Student: The target is a TOBE domain-containing protein from Streptosporangiaceae, possibly just one domain of it: MNHLPGLVSGDRVTVLGQTLPVEGQAPDTAQADVLVRPEAVLVTPDAEGDGIVMVSSFRGSTARLRVRLGDGTEVLADVPGHDSARFAPGTAVRIGLVERPVLVSARSETGAAAAVPEPDVV

The starting nanobody, numbered sequentially along its chain, is: QVQLVESGGGLVQAGGSLRLSCAASGRTDSIAPMAWFRQAPGKEREFVAAVNKGGNEFYADSVKGRFTISRDNAKNTVFLQMNSLKPEDTAVYYCAAQERGRDSDDPDPEYYWGQGTQVTVSS

Modelled complex:
């Protein structure tokens, strides 16, 4: 599960440059944590893309990518396993989200400073 | 086609510094990101650092804060300044570059690789 920073305005949230409907009740705060499953992330090879594949883990029918964006954000994405050769570490990519409502939660203003370490999902 | 030539590798003591260079030649006007990878004996090749066309810099966690990637667009050259070197940094370092897709019908980038330069960090 990805936890991505988003900005809420009304019943919509802007995340990764996309504006999507909030699923359920939108929080009262403008800053939100957007919950996105790896299978809802769209990844396209693009030498001019803003992301770089950091790790590619073959899992059989899928491969899981860890993509880092220019701002330091990391995104987990699942791609078909037969496409894994297109996404070797170091590959430039463009990422997006499936156009559907997303779950959000209120986000701490100083989230990085208040973060409690948890095991990463790779 | 694009050719990449690395230089600057060598033997250095732990705590020391090296600066790697990678010069691109050939059809360089379509190159977008350039990157450094490394491969230690018995390990898989791993990503080290990249700089994209927009100038954004990307670093593996293991080197962030110690290594700096930079690019001289006039000379089509990318550099890797490696400071505070550790024995764990010992590897063959490879330069890589991605070419923009030739047109919108085939957007997949092409990869070019150098031959590698050895970096050995002694304790």
């Amino acid at each position: 599960m990805n936890h991505l920073p988003g900005l809420v305005s009304g019943d919509r949230v802007t995340v990764l440059g996309q504006t999507l409907p909030v699923e359920g009740q939108a929080p009262d705060t403008a800053q939100a944590d957007v919950l996105v499953r790896p299978e809802a992330v769209l990844v396209t090879p693009d030498a001019e893309g803003d992301g770089i594949v950091m790790v590619s883990s073959f899992r059989g029918s899928t491969a899981r990518l860890r993509v880092r964006l220019g701002d330091g954000t990391e995104v987990l994405a699942d791609v078909p396993g037969h496409d894994s050769a297109r996404f070797a570490p170091g590959t430039a990519v463009r990422i997006g989200l499936v156009e559907r409502p997303v779950l959000v939660s209120a986000r701490s203003e100083t989230g990085a400073a208040a973060a409690v370490p948890e095991p990463d999902v790779v | 086609q694009v050719q990449l030539v690395e230089s600057g590798g060598g033997l250095v003591q732990a705590g020391g510094s090296l600066r790697l260079s990678c010069a691109a030649s050939g059809r360089t006007d379509s190159i977008a990101p350039m990157a450094w990878f490394r491969q230690a004996p018995g390990k898989e090749r791993e990503f080290v650092a990249a700089v994209n066309k927009g100038g954004n810099e990307f670093y593996a966690d293991s080197v962030k804060g110690r290594f700096t990637i930079s690019r001289d667009n006039a000379k089509n050259t990318v550099f890797l300044q490696m400071n505070s070197l550790k024995p764990e940094d010992t590897a063959v370092y490879y330069c890589a570059a991605q070419e923009r897709g030739r047109d919108s019908d085939d957007p997949d980038p092409e990869y070019y690789w150098g031959q590698g330069t050895q970096v050995t960090v002694s304790s």

Tutor: All structures and outcomes here come from a prediction model, not from measurements.

Student: The first candidate carries P33V/P107I. What happens?

Tutor: Predicted affinity falls sharply. P33 in CDR1 rests against target A47, while P107 in CDR3 only grazes target P45. The model cannot place this candidate reliably, so its new contacts are unknown. Losing two rigid prolines may loosen the loops. The starting sequence remains the working design.

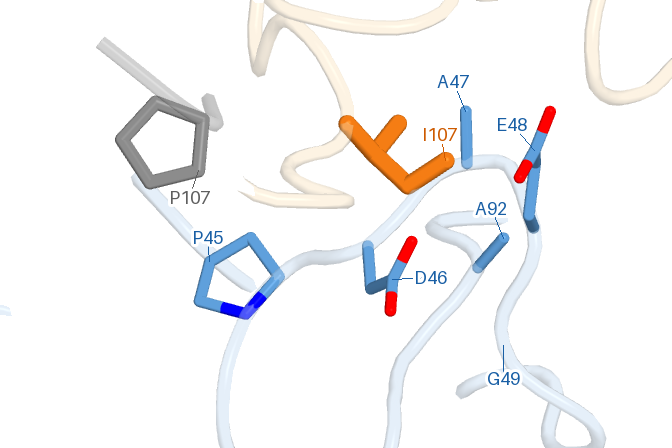
P107I laid onto the earlier pose, with the old side chain gray, the new one orange and target residues, including P45 and A47, blue. Each close-up shows one of several predicted models, with close polar atoms joined by dashes; the discussion ignores those that don't recur across predictions.

Student: What about A32G/Y111W?

Tutor: The modelled interaction gets stronger, and this becomes the working design. In CDR3, Y111 lies against target T91, and the larger W111 covers target G90 too. Glycine leaves backbone exposed, which plausibly suits a broad ring. In CDR1, G32 nearly gives up alanine's contact with target A47, while neighboring P33 gains target A92. Either replacement could account for the gain.

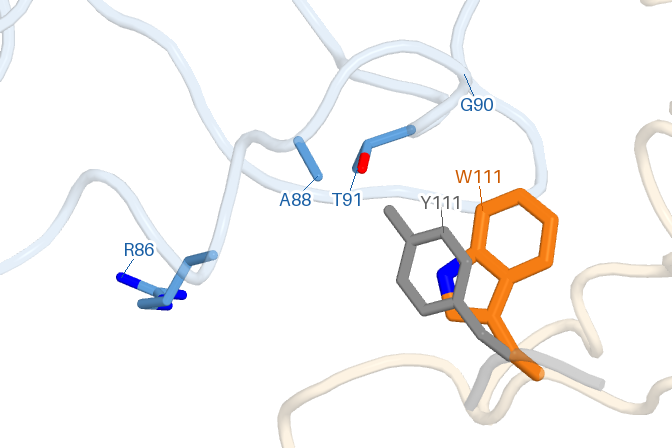
Y111W beside target R86, G90 and T91.

Student: And Q98N/W111Y?

Tutor: That pair is much less likely to bind, by the model, and is dropped. Q98 in CDR3 touches target A47 and A92 and hydrogen-bonds to the A92 backbone, while W111 covers target G90 and T91. No dependable pose emerges. Since tyrosine at 111 is compatible with the starting pose, I suspect the shorter asparagine, which may not reach the backbone.

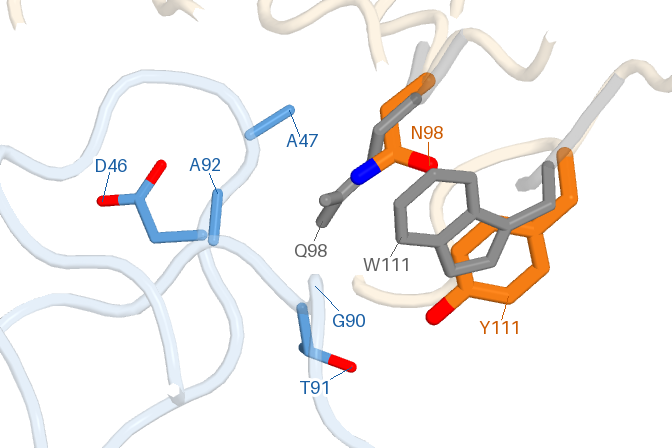
Q98N/W111Y laid onto the earlier pose near target A47, G90, T91 and A92.

Student: How does E99V/D108Y fare?

Tutor: It is predicted to stabilize the complex, so both CDR3 replacements enter the working design. D108 forms a salt bridge with target R86; Y108 trades that for packing against target P45 and R86, both reasonable partners for an aromatic ring. Position 99 only brushes target A47 before and after. A few contacts elsewhere disappear, and neither replacement can be credited alone.

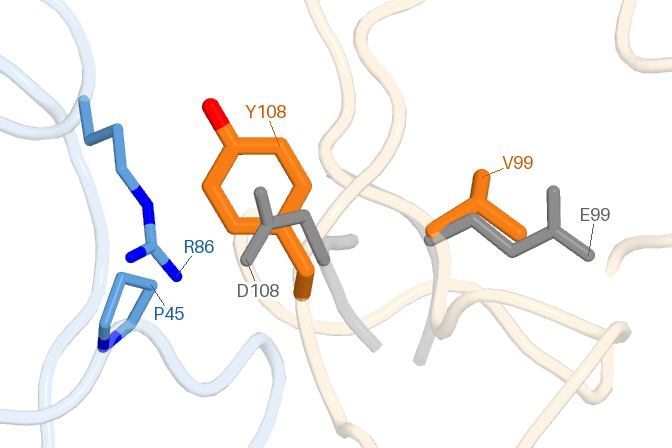
E99V/D108Y with target P45 and R86.

Student: What does G32S/W111N do?

Tutor: Predicted affinity falls, and we keep the working design. S32 gains packing on target A47 and a hydrogen bond to its backbone, and framework F37 picks up target P89. But N111 has no lasting contact where tryptophan covers target G90. Losing the ring probably outweighs those gains.

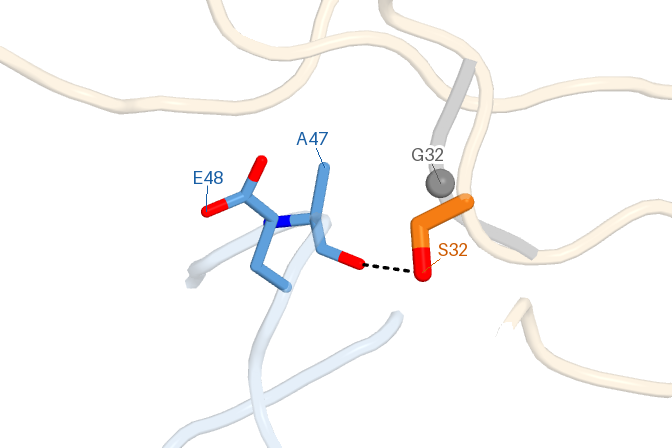
G32S beside target A47 and E48.

Student: Suppose we take F58I/Y59R.

Tutor: That is expected to hurt a great deal, so it is set aside. In CDR2, F58 spans target I52, R68, L69 and G70. I58 keeps I52 and R68 and adds target M54, but loses L69 and G70. Y59 makes a backbone hydrogen bond to target R68, whereas R59 has no stable contact. Binder N52 gains contacts with target D50 and I52, apparently too little to compensate.

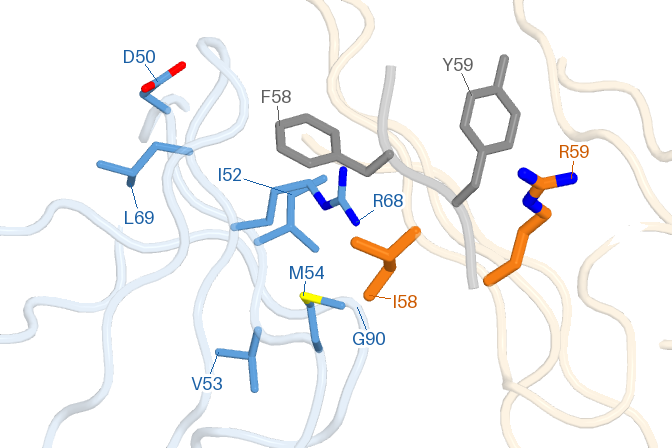
F58I/Y59R with target I52, M54, R68 and L69.

Student: What comes of N52A/F58S?

Tutor: The modelled interaction gets far weaker, with no trustworthy pose, and the pair is discarded. Binder N52 in CDR2 only skims target G49 and D50, so the likelier cause is F58S. A small, polar serine could hardly replace a ring stretching from target I52 to G70.

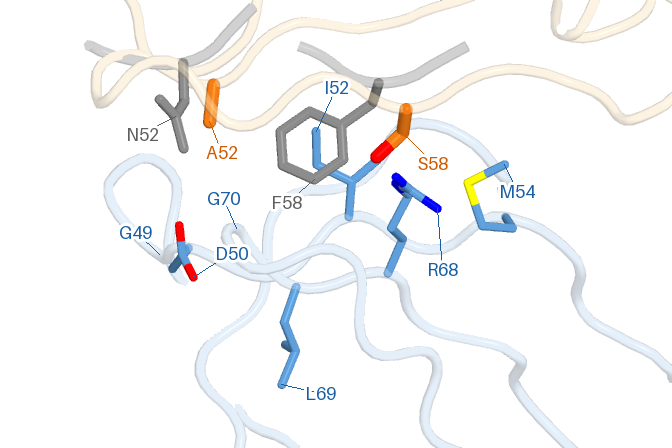
N52A/F58S with target D50, I52, R68 and G70.

Student: And N56Q/F58I?

Tutor: Predicted affinity drops steeply, leaving the working design unchanged. Q56 in CDR2 still touches target G70, as asparagine does. I58 contacts target I52 and M54, losing phenylalanine's reach to R68, L69 and G70. Every pair that removes F58 fares badly, suggesting that the flat ring matters and hydrophobicity alone is insufficient.

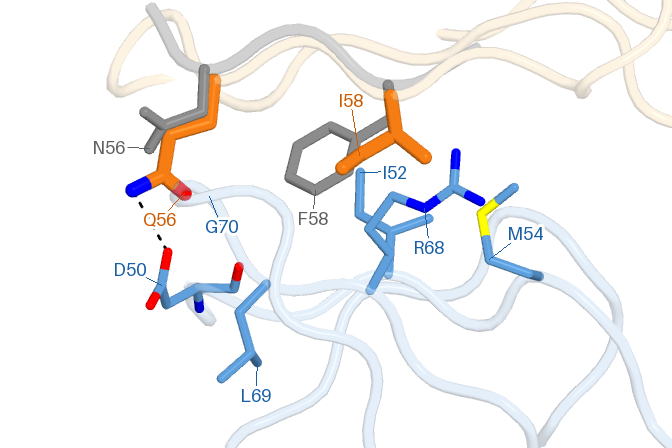
N56Q/F58I with target I52, M54, R68 and G70.

Student: What is the prediction for G101V/Y108E?

Tutor: It is more likely to bind, by the model, and becomes the working design. E108 keeps tyrosine's packing on target P45 and R86 and restores the salt bridge to R86; glutamate seems long enough to do both. Position 101 in CDR3 has no persistent contact either way, though valine could influence the loop's shape. Elsewhere, N56 gains a hydrogen bond to the target G70 backbone, framework F47 regains target P89, and W111 regains target T91.

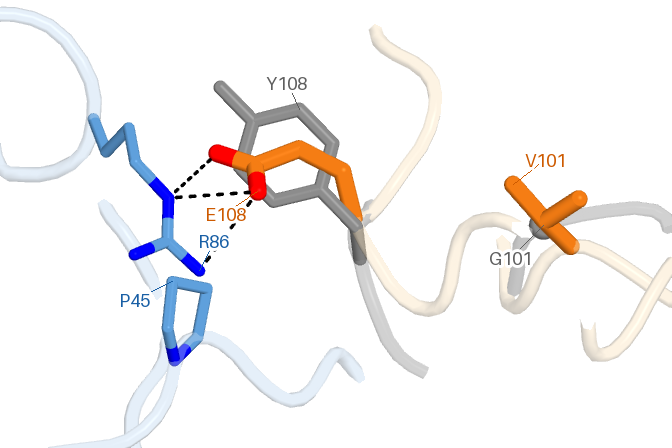
G101V/Y108E with target P45 and R86.

Student: How about Q98E/E108N?

Tutor: It is predicted to destabilize the complex severely and is not kept. Q98 lies against target T91 and A92 and hydrogen-bonds to the backbone of target G90 and A92. Glutamate has a similar shape but cannot normally donate hydrogen bonds, while N108 removes the charge facing target R86. With no reliable pose, these explanations remain inferences.

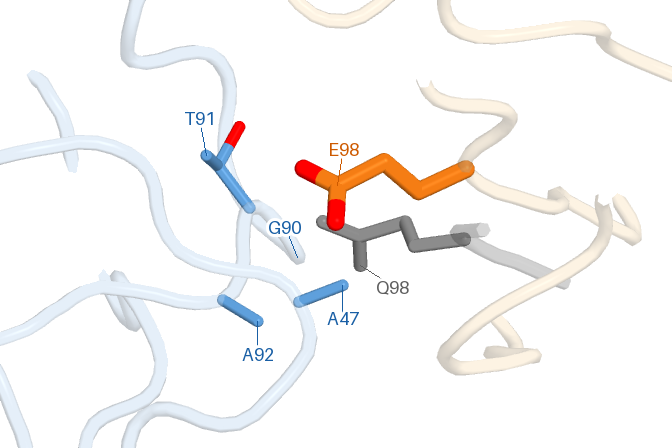
Q98E beside target A47, G90, T91 and A92.

Student: What happens with D29F/E108D?

Tutor: The modelled interaction weakens greatly, so the working design stands. Position 29 in CDR1 makes no consistent contact with either side chain. D108 keeps the salt bridge to target R86 but loses the packing on P45 and R86, and Q98 loses its bond to target G90. The shorter acid may pull the loop out of place, though an indirect effect of F29 is possible.

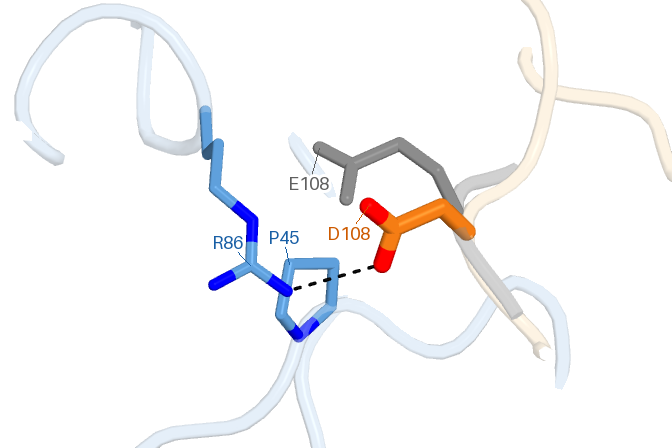
E108D beside target P45 and R86.

Student: And N56S/Q98E?

Tutor: Predicted affinity falls a long way, and neither replacement is retained. N56 bonds to the backbone of target G70, and Q98 to that of target G90 and A92. The model finds no convincing pose, perhaps because both anchors are disturbed together. Q98E now appears in two poor candidates with different partners, which casts suspicion on it.

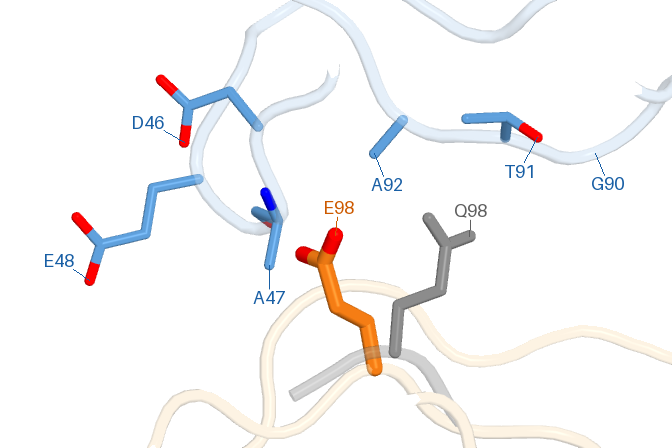
Q98E laid onto the earlier pose near target G90, T91 and A92.

Student: Where does Q98I/R100Q land?

Tutor: It is far less likely to bind, by the model, and is dropped. Isoleucine's side chain cannot make Q98's hydrogen bonds to the target backbone. R100 in CDR3 packs against target E48 and forms a salt bridge with it, which neutral glutamine cannot do. The pose is uncertain, and either loss could be responsible.

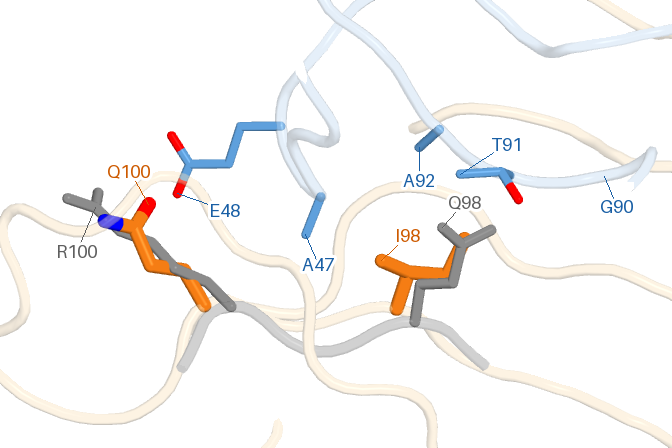
Q98I/R100Q with target E48, G90, T91 and A92.

Student: What about D105Y/E108A?

Tutor: Predicted affinity stays about the same, and the working design is kept. Position 105 in CDR3 makes no regular contact before or after. A108 loses the salt bridge to target R86 and only grazes target P45 and D46. However, binder P107 now packs on target D46 and forms a backbone-to-backbone hydrogen bond with target A47, which may compensate. The salt bridge therefore looks dispensable in this setting.

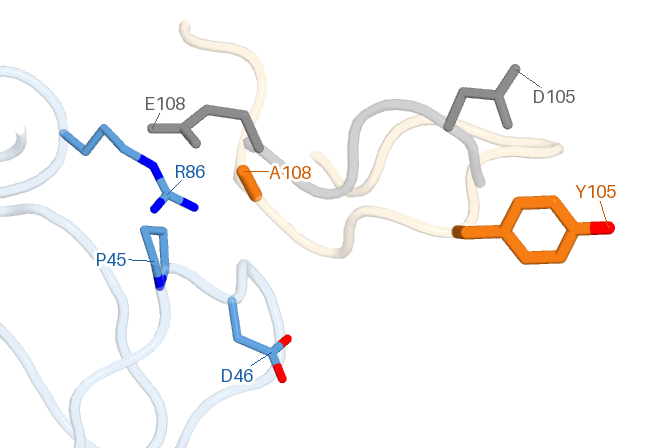
D105Y/E108A with target P45, D46 and R86.

Student: How does A50I/E108D do?

Tutor: It is expected to hurt badly and is left behind. Binder A50 in CDR2 makes only slight contact with target I52, and a bulkier isoleucine might crowd that spot. Aspartate again shortens the side chain facing target P45 and R86. No credible pose is available, but D108 has one in earlier designs, so it may not be the whole cause.

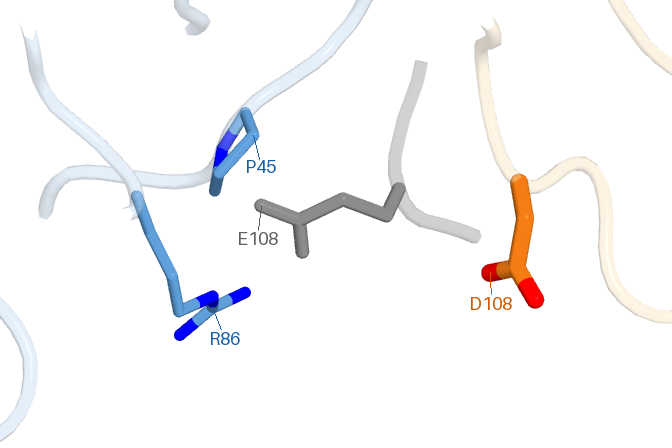
E108D laid onto the earlier pose near target P45 and R86.

Student: And N56H/P109R?

Tutor: The pair is predicted to destabilize the complex heavily, so it is not adopted. P109 in CDR3 sits against target P45 and A47, a small nonpolar patch that a long, charged arginine may fit poorly. Histidine might also disrupt N56's bond to target G70. The model cannot settle on a pose, leaving the cause open.

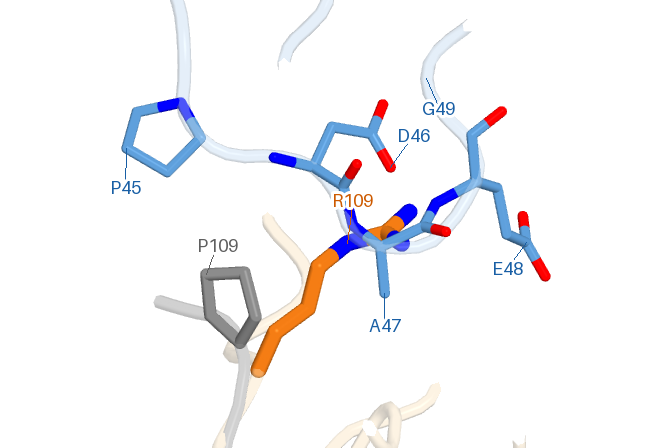
P109R laid onto the earlier pose near target P45, D46 and A47.

Student: What does N56S/Q98F give?

Tutor: The modelled interaction gets weaker, and the working design stays. S56 loses the hydrogen bond to target G70 and hardly touches it. F98 packs on target A47, T91 and A92 but lacks glutamine's bonds to the backbone, and F58, P109 and W111 each lose some contact. The ring's packing may partly offset the missing bonds. Since S56 allows a pose here, Q98E looks the likelier problem in N56S/Q98E.

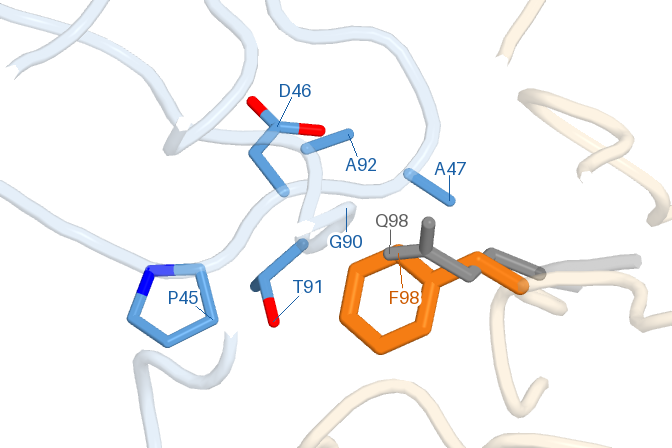
Q98F beside target A47, G90, T91 and A92.

Student: Which design is best overall?

Tutor: The one carrying A32G/E99V/G101V/D108E/Y111W. Its predicted affinity is far above the start's, and its interface is modelled with confidence: QVQLVESGGGLVQAGGSLRLSCAASGRTDSIGPMAWFRQAPGKEREFVAAVNKGGNEFYADSVKGRFTISRDNAKNTVFLQMNSLKPEDTAVYYCAAQVRVRDSDDPEPEWYWGQGTQVTVSS

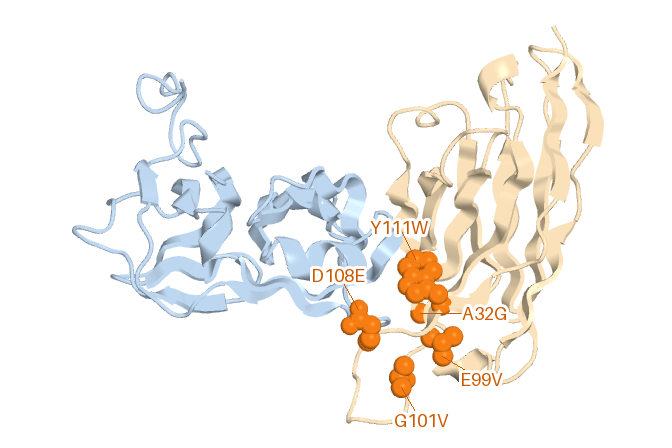
The whole final complex, with the target pale blue, the binder pale orange and side chains that differ from the start as orange spheres.

Student: So what does this target want from a binder?

Tutor: The predictions favor aromatic rings on two patches: F58 across target I52, M54 and R68 to G70, and W111 over target G90 and T91, with F47 nearby on target P89 and G90. They favor amides that bond to the target backbone, Q98 at G90 and A92 and N56 at G70. Binder prolines 33 and 109 supply compact packing around target A47, and R100 pairs with target E48. At 108, glutamate offers both packing and a salt bridge to target R86, although alanine is tolerated alongside D105Y.

The predictions disfavor candidates that remove the ring at 58 or 111, replace Q98 or those prolines, shorten E108 to aspartate, or add bulk at binder position 50. Because the replacements come in pairs, the firmest lessons are the recurring ones: keep F58 and Q98.